Interviewer: The target is a carboxymuconolactone decarboxylase-like domain-containing protein from Lactobacillales.

Target sequence: MDKYEHGLKIREAVIGKEASQLVSDSLSDIAPILNQKTLLAFDEAESRSILTMQQREMITITTLLTQGDTTGQLRIHIQGALNVGLKRDEIVETFIHCLPYVGFPRVLNAISVAKEIFSKK

Starting minibinder: GVRPYMAAMRRAIATVDRLLKEVKDEEDRVRLRFSRIRAKGILSRFEDIYARGDLTPEGQAAARRVLPFFRRFQRDFGALLRRIAASQ

The predicted pose of the binder on its target:
Amino acid sequence: MDKYEHGLKIREAVIGKEASQLVSDSLSDIAPILNQKTLLAFDEAESRSILTMQQREMITITTLLTQGDTTGQLRIHIQGALNVGLKRDEIVETFIHCLPYVGFPRVLNAISVAKEIFSKK
Amino acid sequence: GVRPYMAAMRRAIATVDRLLKEVKDEEDRVRLRFSRIRAKGILSRFEDIYARGDLTPEGQAAARRVLPFFRRFQRDFGALLRRIAASQ
């Protein structure tokens, strides 16, 4: 399996097949090379095999929370965290753990996004 | 059912693999690789539908959700192939 195919399978496993296809389609005319680079990143992370998918997604949502101005990506990856088996209380606790390092506004925003995702059926 | 759509995506992938052996223009090669990724994603979605029962009402509804992606891909890939052919 080539690295782009492997990266695609991992992205699909994390964010879901339809969300993954939407990413590909959104980049098709403006930045197709960015989609390829994104898939390489998914492939490389999984190929190292040191961290589980749950650990990776926990790191991802922490990084997005810390950057701020990432609400769209945070929605995708909170759903991704659920998809790979993180429980709702584990996701909330992850954000609470960040409080002394990132401050209340960023944590409150992340909690608001999590609440939105948890309310979807 | 979805088998004709799956066959179309498999043919597109094979076409890309053949063209990547011949096409030298780097921009065209980027777009061919991108086309391959899109086709793989669409194929994977139809494969899931086929495995779960593509002729059931649920399978037919799921296939309808994939069809816009399939149609956009076919349009874009057709245009890419015509541009590559015109440049020879």

Designer: All structures and binding effects here are computed rather than measured, and may be mistaken.

Interviewer: The first mutant makes the binder changes I42T and F69K. I42 has a backbone hydrogen bond to target Q21, and F69 rests against target Q21, L22 and D25. What happens?

Designer: It ranks lower than the start, with no reliable pose. Both changes replace hydrophobic side chains with polar ones, and losing the ring over target L22 may matter.

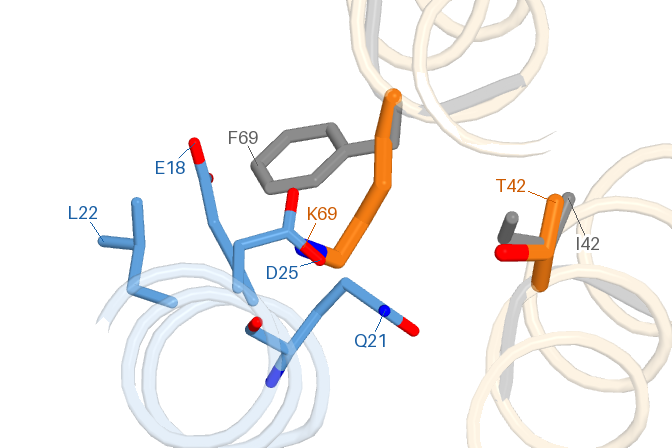
F69K and I42T overlaid on the earlier pose near target Q21, L22 and D25, with old side chains gray, new ones orange and target residues blue. Each close-up shows one of several predicted models, with close polar atoms joined by dashes; the text goes by what most predictions agree on, which may be fewer bonds.

Interviewer: What about V30G, I37V, R65E and D76E? V30 touches target P32, I33 and Q36, I37 meets L39, R65 pairs with E18, and D76 grazes S28.

Designer: Predicted affinity decreases, and the placement is uncertain. Two hydrophobic side chains shrink and an acid replaces the partner of target E18; any of these could contribute.

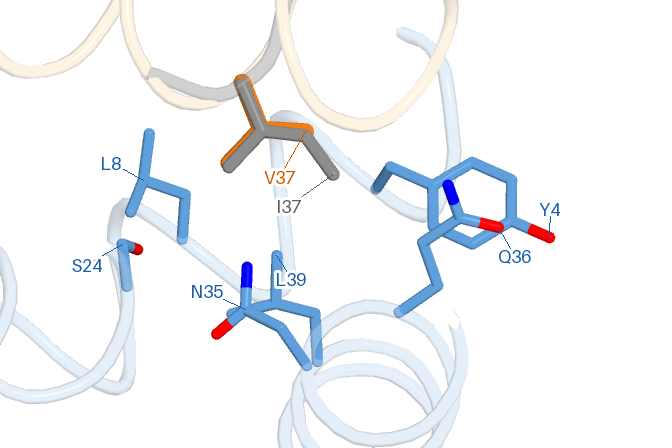
I37V overlaid on the earlier pose, near target Y4, L8 and L39.

Interviewer: Next come G41H, R45K and F69N. G41 skims target L8, E12 and Q21, R45 lies against K17 and forms a salt bridge with E18, and F69 covers L22.

Designer: This ranks worse, without a dependable pose. Lysine keeps the charge, so I suspect crowding by histidine or the missing ring.

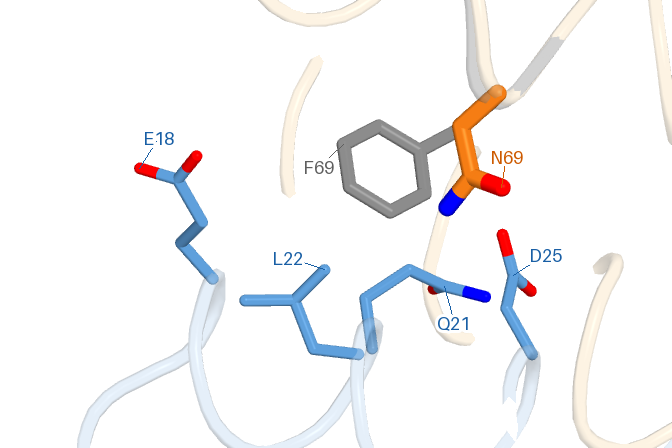
F69N overlaid on the earlier pose, near target Q21, L22 and D25.

Interviewer: And R45Y with R72E? These arginines pair with target E18 and D25, respectively.

Designer: The mutant ranks lower, and its position is unresolved. Glutamate could repel target D25, though the bulky tyrosine may share the blame.

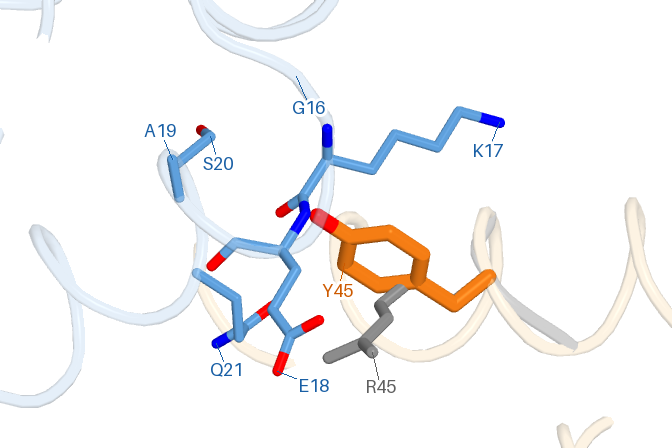
R45Y overlaid on the earlier pose, near target K17, E18 and Q21.

Interviewer: Take R33Q, R45P and R65M. R33 brushes target Q36, while R45 and R65 both pair with target E18.

Designer: Predicted affinity decreases, with no convincing complex. Both partners of E18 go, and proline, lacking a backbone amide hydrogen, probably disrupts the binder's second helix.

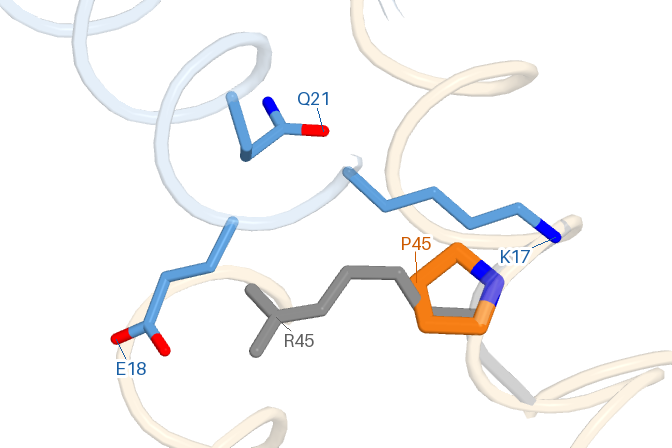
R45P overlaid on the earlier pose, near target K17, E18 and Q21.

Interviewer: How about V30I, R45M and F70L? V30 sits on target P32 and I33, R45 contacts K17 and E18, and F70 has no consistent target contact.

Designer: This ranks higher and becomes the incumbent. I30 keeps valine's contacts, including the backbone hydrogen bond to target Q36. M45 lies against target K17 and Q21, while L70 makes no steady contact. Binder R31 gains packing on target P32, and binder R33 and R38 gain hydrogen bonds to target Q36 and Q21. A flexible nonpolar chain seems to serve at 45 without a salt bridge, but no change can be credited alone.

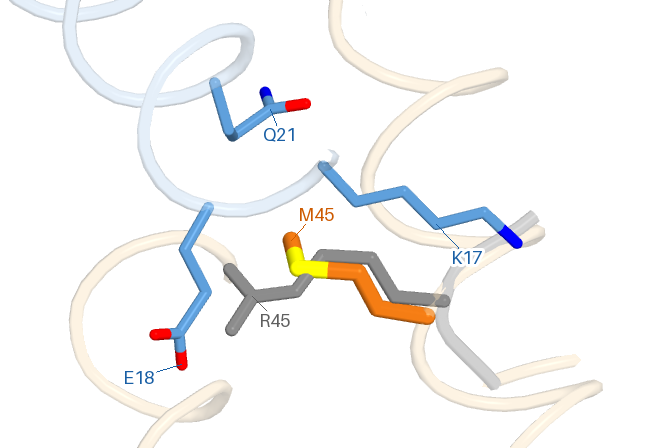
R45M beside target K17, E18 and Q21.

Interviewer: On that incumbent, consider R38S and F69Y. R38 engages target Q21, D25 and S28, and F69 covers Q21, L22 and D25.

Designer: It ranks far lower, with no trustworthy pose. Serine cannot replace the salt bridge to target D25, and tyrosine's hydroxyl may also fit poorly.

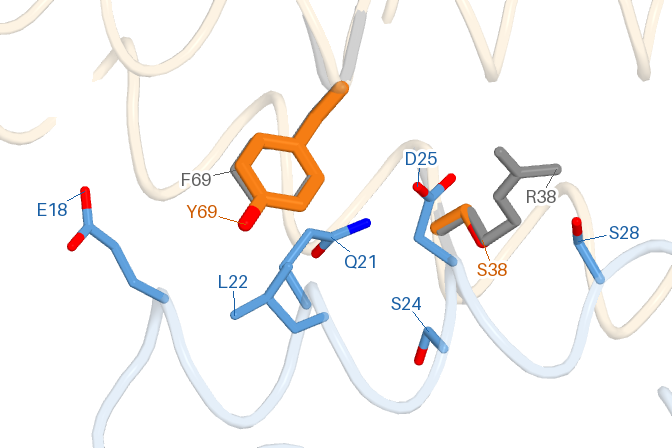
F69Y and R38S overlaid on the earlier pose, near target L22, D25 and S28.

Interviewer: What of F34D and R72K? F34 lies across target S24, L27, S28, P32 and N35, and R72 pairs with D25.

Designer: Predicted affinity increases sharply, making this the incumbent. D34 hydrogen-bonds to target S28 and packs against S28 and P32, while K72 only grazes D25. Binder R38 gains a hydrogen bond to target S28, and binder R31 gains one to the backbone of target D29. A short polar residue may let this network form, although the two changes are not separated.

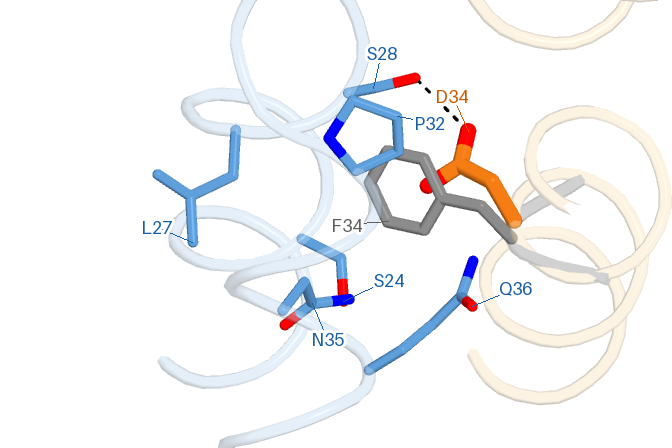
F34D beside target S28, P32 and N35.

Interviewer: Now R31Y, I37Y and F69K. R31 touches target P32 and bonds to the backbone of S28 and D29. I37 meets target Y4 and L39, and F69 meets E18, Q21 and L22.

Designer: The result ranks much worse. Y31 keeps only target P32, Y37 adds Q36, and K69 retains only Q21. Binder R38 also loses its hydrogen bond to target S28. The thinner bonding network and uncovered L22 plausibly outweigh the added packing.

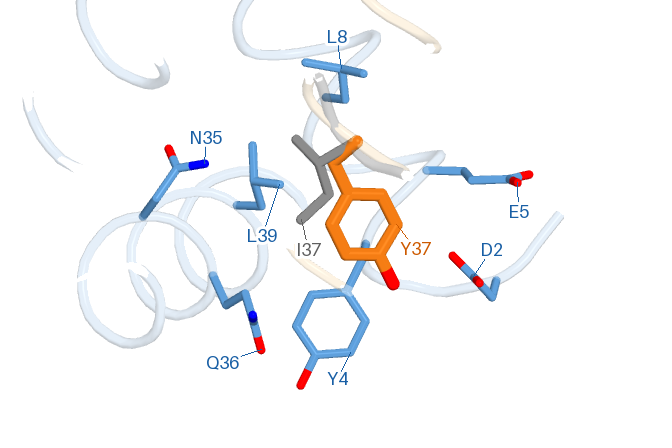
I37Y among target Y4, Q36 and L39.

Interviewer: Suppose we take R33E, D34E, R38P and R65V. R33 rests on target Y4 and Q36, D34 bonds to S28, R38 to Q21, D25 and S28, and R65 skims E18.

Designer: Predicted affinity decreases steeply, and no pose is credible. Removing arginines opposite an acidic surface and putting proline in a helix are both likely costs.

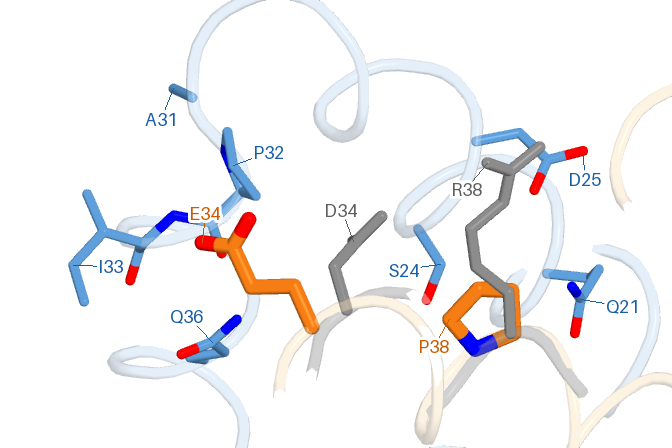
R38P and D34E overlaid on the earlier pose, near target D25 and P32.

Interviewer: And D34Q, R36K, I37V and R65K? D34 contacts target S28 and P32, R36 pairs with D2 and E5, I37 meets Y4 and L39, and R65 grazes E18.

Designer: That ranks far lower, with uncertain placement. The changes look mild, but side-chain length and shape may matter even where charge is preserved.

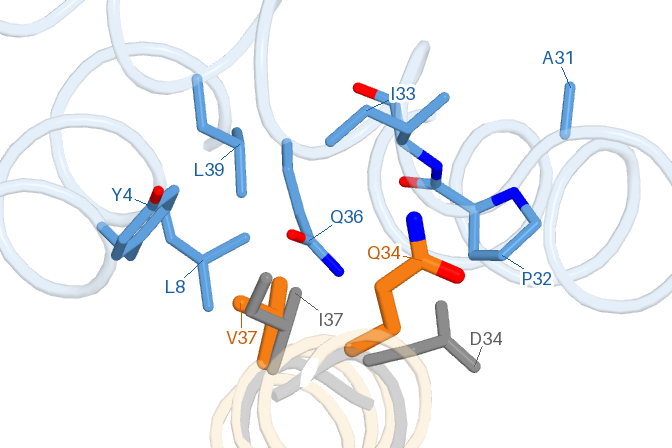
I37V and D34Q overlaid on the earlier pose, near target Y4, P32 and L39.

Interviewer: Consider I37V, I42W and F69T. I37 touches target Y4 and L39, I42 brushes Q21, and F69 covers E18, Q21 and L22.

Designer: It ranks much worse, and the binder shifts. V37 now meets target M53, W42 touches H6 and hydrogen-bonds to E46, and T69 meets S47. Binder M45 and D48 lose target K17. Smaller anchors and a bulky tryptophan may together disfavor the original fit.

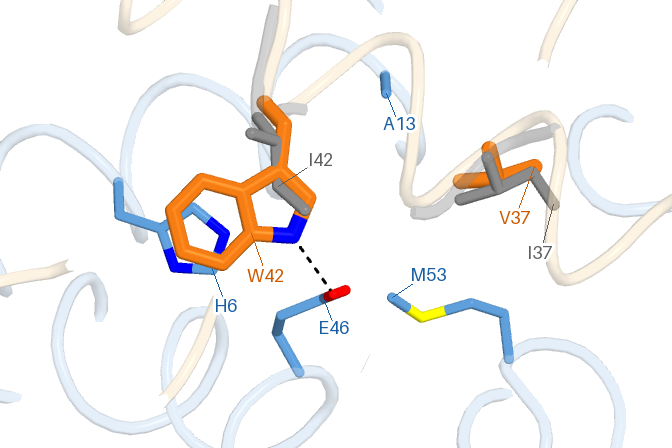
I37V and I42W near target H6, E46 and M53, with the old binder overlaid on the new pose.

Interviewer: What about K40H and M45L? K40 packs and forms a salt bridge with target E5, and M45 lies against K17 and Q21.

Designer: The ranking is essentially unchanged, so the incumbent stays. H40 still packs on target E5 without the salt bridge, and L45 touches K17, E18 and Q21. Binder S44 gains a hydrogen bond to target E12. Either both changes are tolerated or their effects cancel.

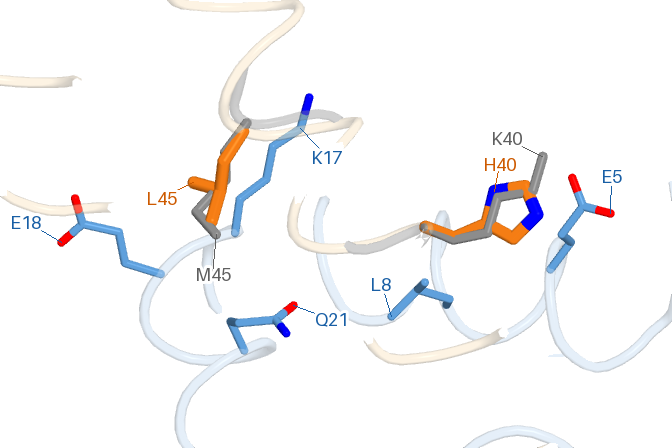
M45L and K40H beside target E5, K17, E18 and Q21.

Interviewer: Then R36A and R38Y? R36 pairs with target D2 and E5, and R38 engages Q21, D25 and S28.

Designer: Predicted affinity decreases greatly, leaving no reliable pose. Neither replacement can form a salt bridge, so two acidic patches probably lose their partners.

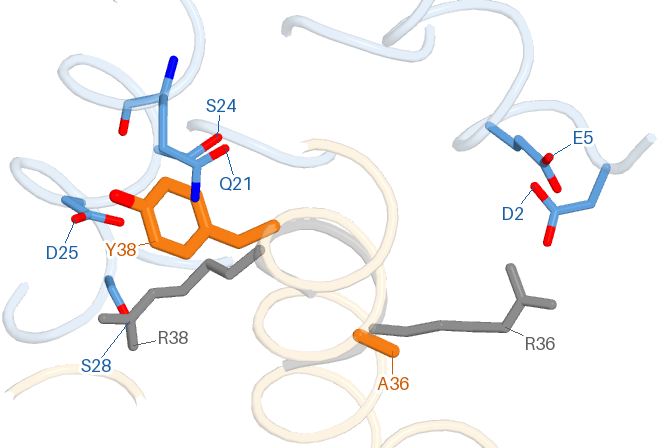
R38Y and R36A overlaid on the earlier pose, near target D2, E5 and D25.

Interviewer: Take M6Q, D54E, L55E and K72Y. K72 grazes target D25, and the others have no consistent target contact.

Designer: This ranks better and is the new incumbent. None of the new residues steadily touches the target. Binder I37 gains target Q36, binder S44 hydrogen-bonds to target E12, and binder M45 trades target K17 for E18. The contacts give no clear explanation, so the effect may be indirect.

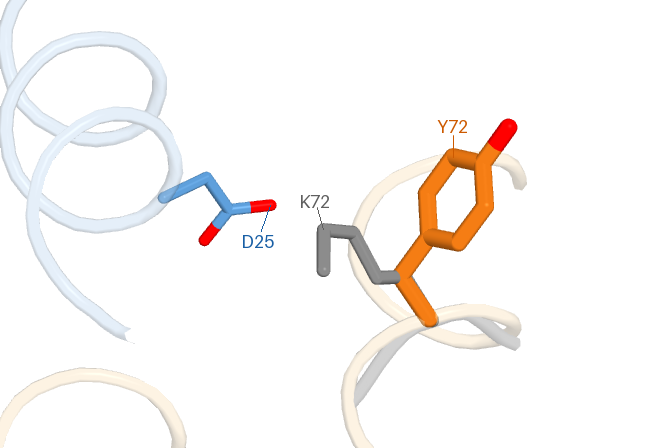
K72Y shown with target D25.

Interviewer: How do I30V, R33V, D34A and R38Y fare? I30 contacts target P32, I33 and Q36, R33 meets Y4 and Q36, D34 bonds to S28, and R38 engages Q21, D25 and S28.

Designer: They rank far worse, without a dependable pose. The likely cost is dismantling the polar network around target D25, S28 and Q36.

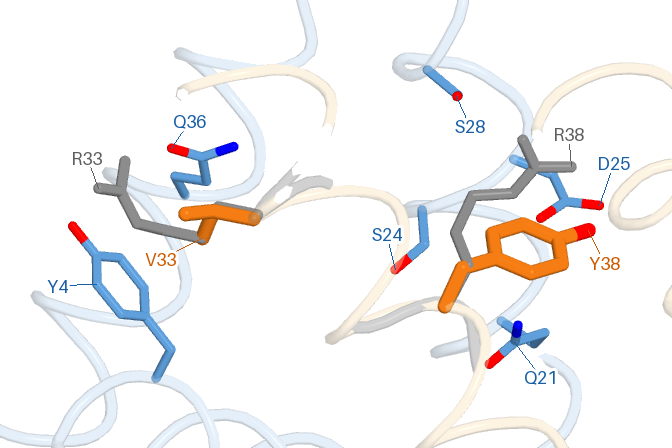
R38Y and R33V overlaid on the earlier pose, near target Y4, D25, S28 and Q36.

Interviewer: And G41N with S44E? G41 skims target L8, E12 and Q21, while S44 hydrogen-bonds to E12 and K17.

Designer: The mutant ranks lower. N41 packs on target L8 and Q21 and hydrogen-bonds to E12, S20 and the backbone of K17 and Q21. E44, however, loses serine's hydrogen bonds and puts negative charge beside target E12. Binder R36 loses target D2, and binder I37 leaves target Y4 and Q36 for L8. Repulsion or crowding may outweigh the new bonds.

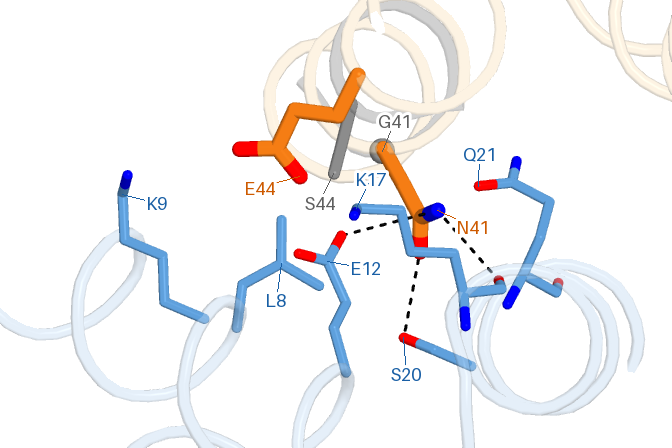
G41N and S44E among target L8, E12, K17, S20 and Q21.

Interviewer: Which design comes out best overall?

Designer: The one carrying M6Q, V30I, F34D, R45M, D54E, L55E, F70L and, by way of lysine, R72Y. It ranks far higher than the start, and its interface is predicted with confidence.

Final sequence: GVRPYQAAMRRAIATVDRLLKEVKDEEDRIRLRDSRIRAKGILSMFEDIYARGEETPEGQAAARRVLPFLRYFQRDFGALLRRIAASQ

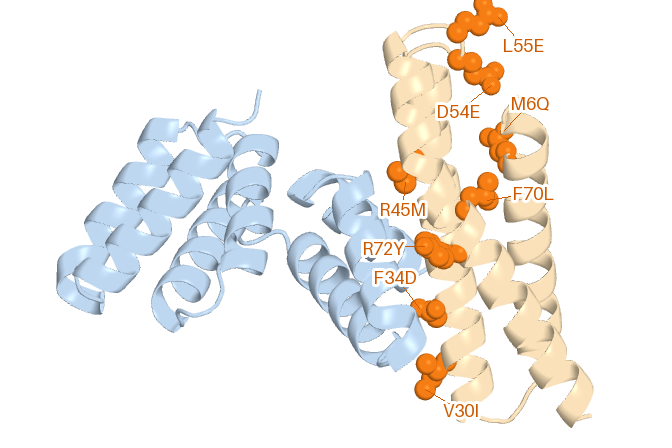
The whole final complex, with the target pale blue, the binder pale orange and side chains that differ from the start as orange spheres.

Interviewer: What does this target want from a binder?

Designer: The predictions favor an interface carried mainly by the binder's second helix, though combined changes leave individual contributions uncertain. Basic binder residues face target acids: R36 meets D2, K40 meets E5, R38 meets D25, and R65 meets E18. Histidine appears tolerable at 40. Binder E47 and D48 pair with target K17.

Hydrogen bonds come from binder R31, D34 and R38 around target S28, binder R33 at target Q36, and the small binder S44 between target E12 and K17. For hydrophobic packing, the predictions favor isoleucine at 30 against target P32 and I33, isoleucine at 37 against Y4 and L39, methionine or leucine at 45 near Q21, and phenylalanine at 69 over L22.

They argue against helical prolines, an acid beside target E12, and enlarging binder G41. Every mutant that replaces binder I37, R38 or F69 ranks lower, always alongside other changes, so those residues are best kept.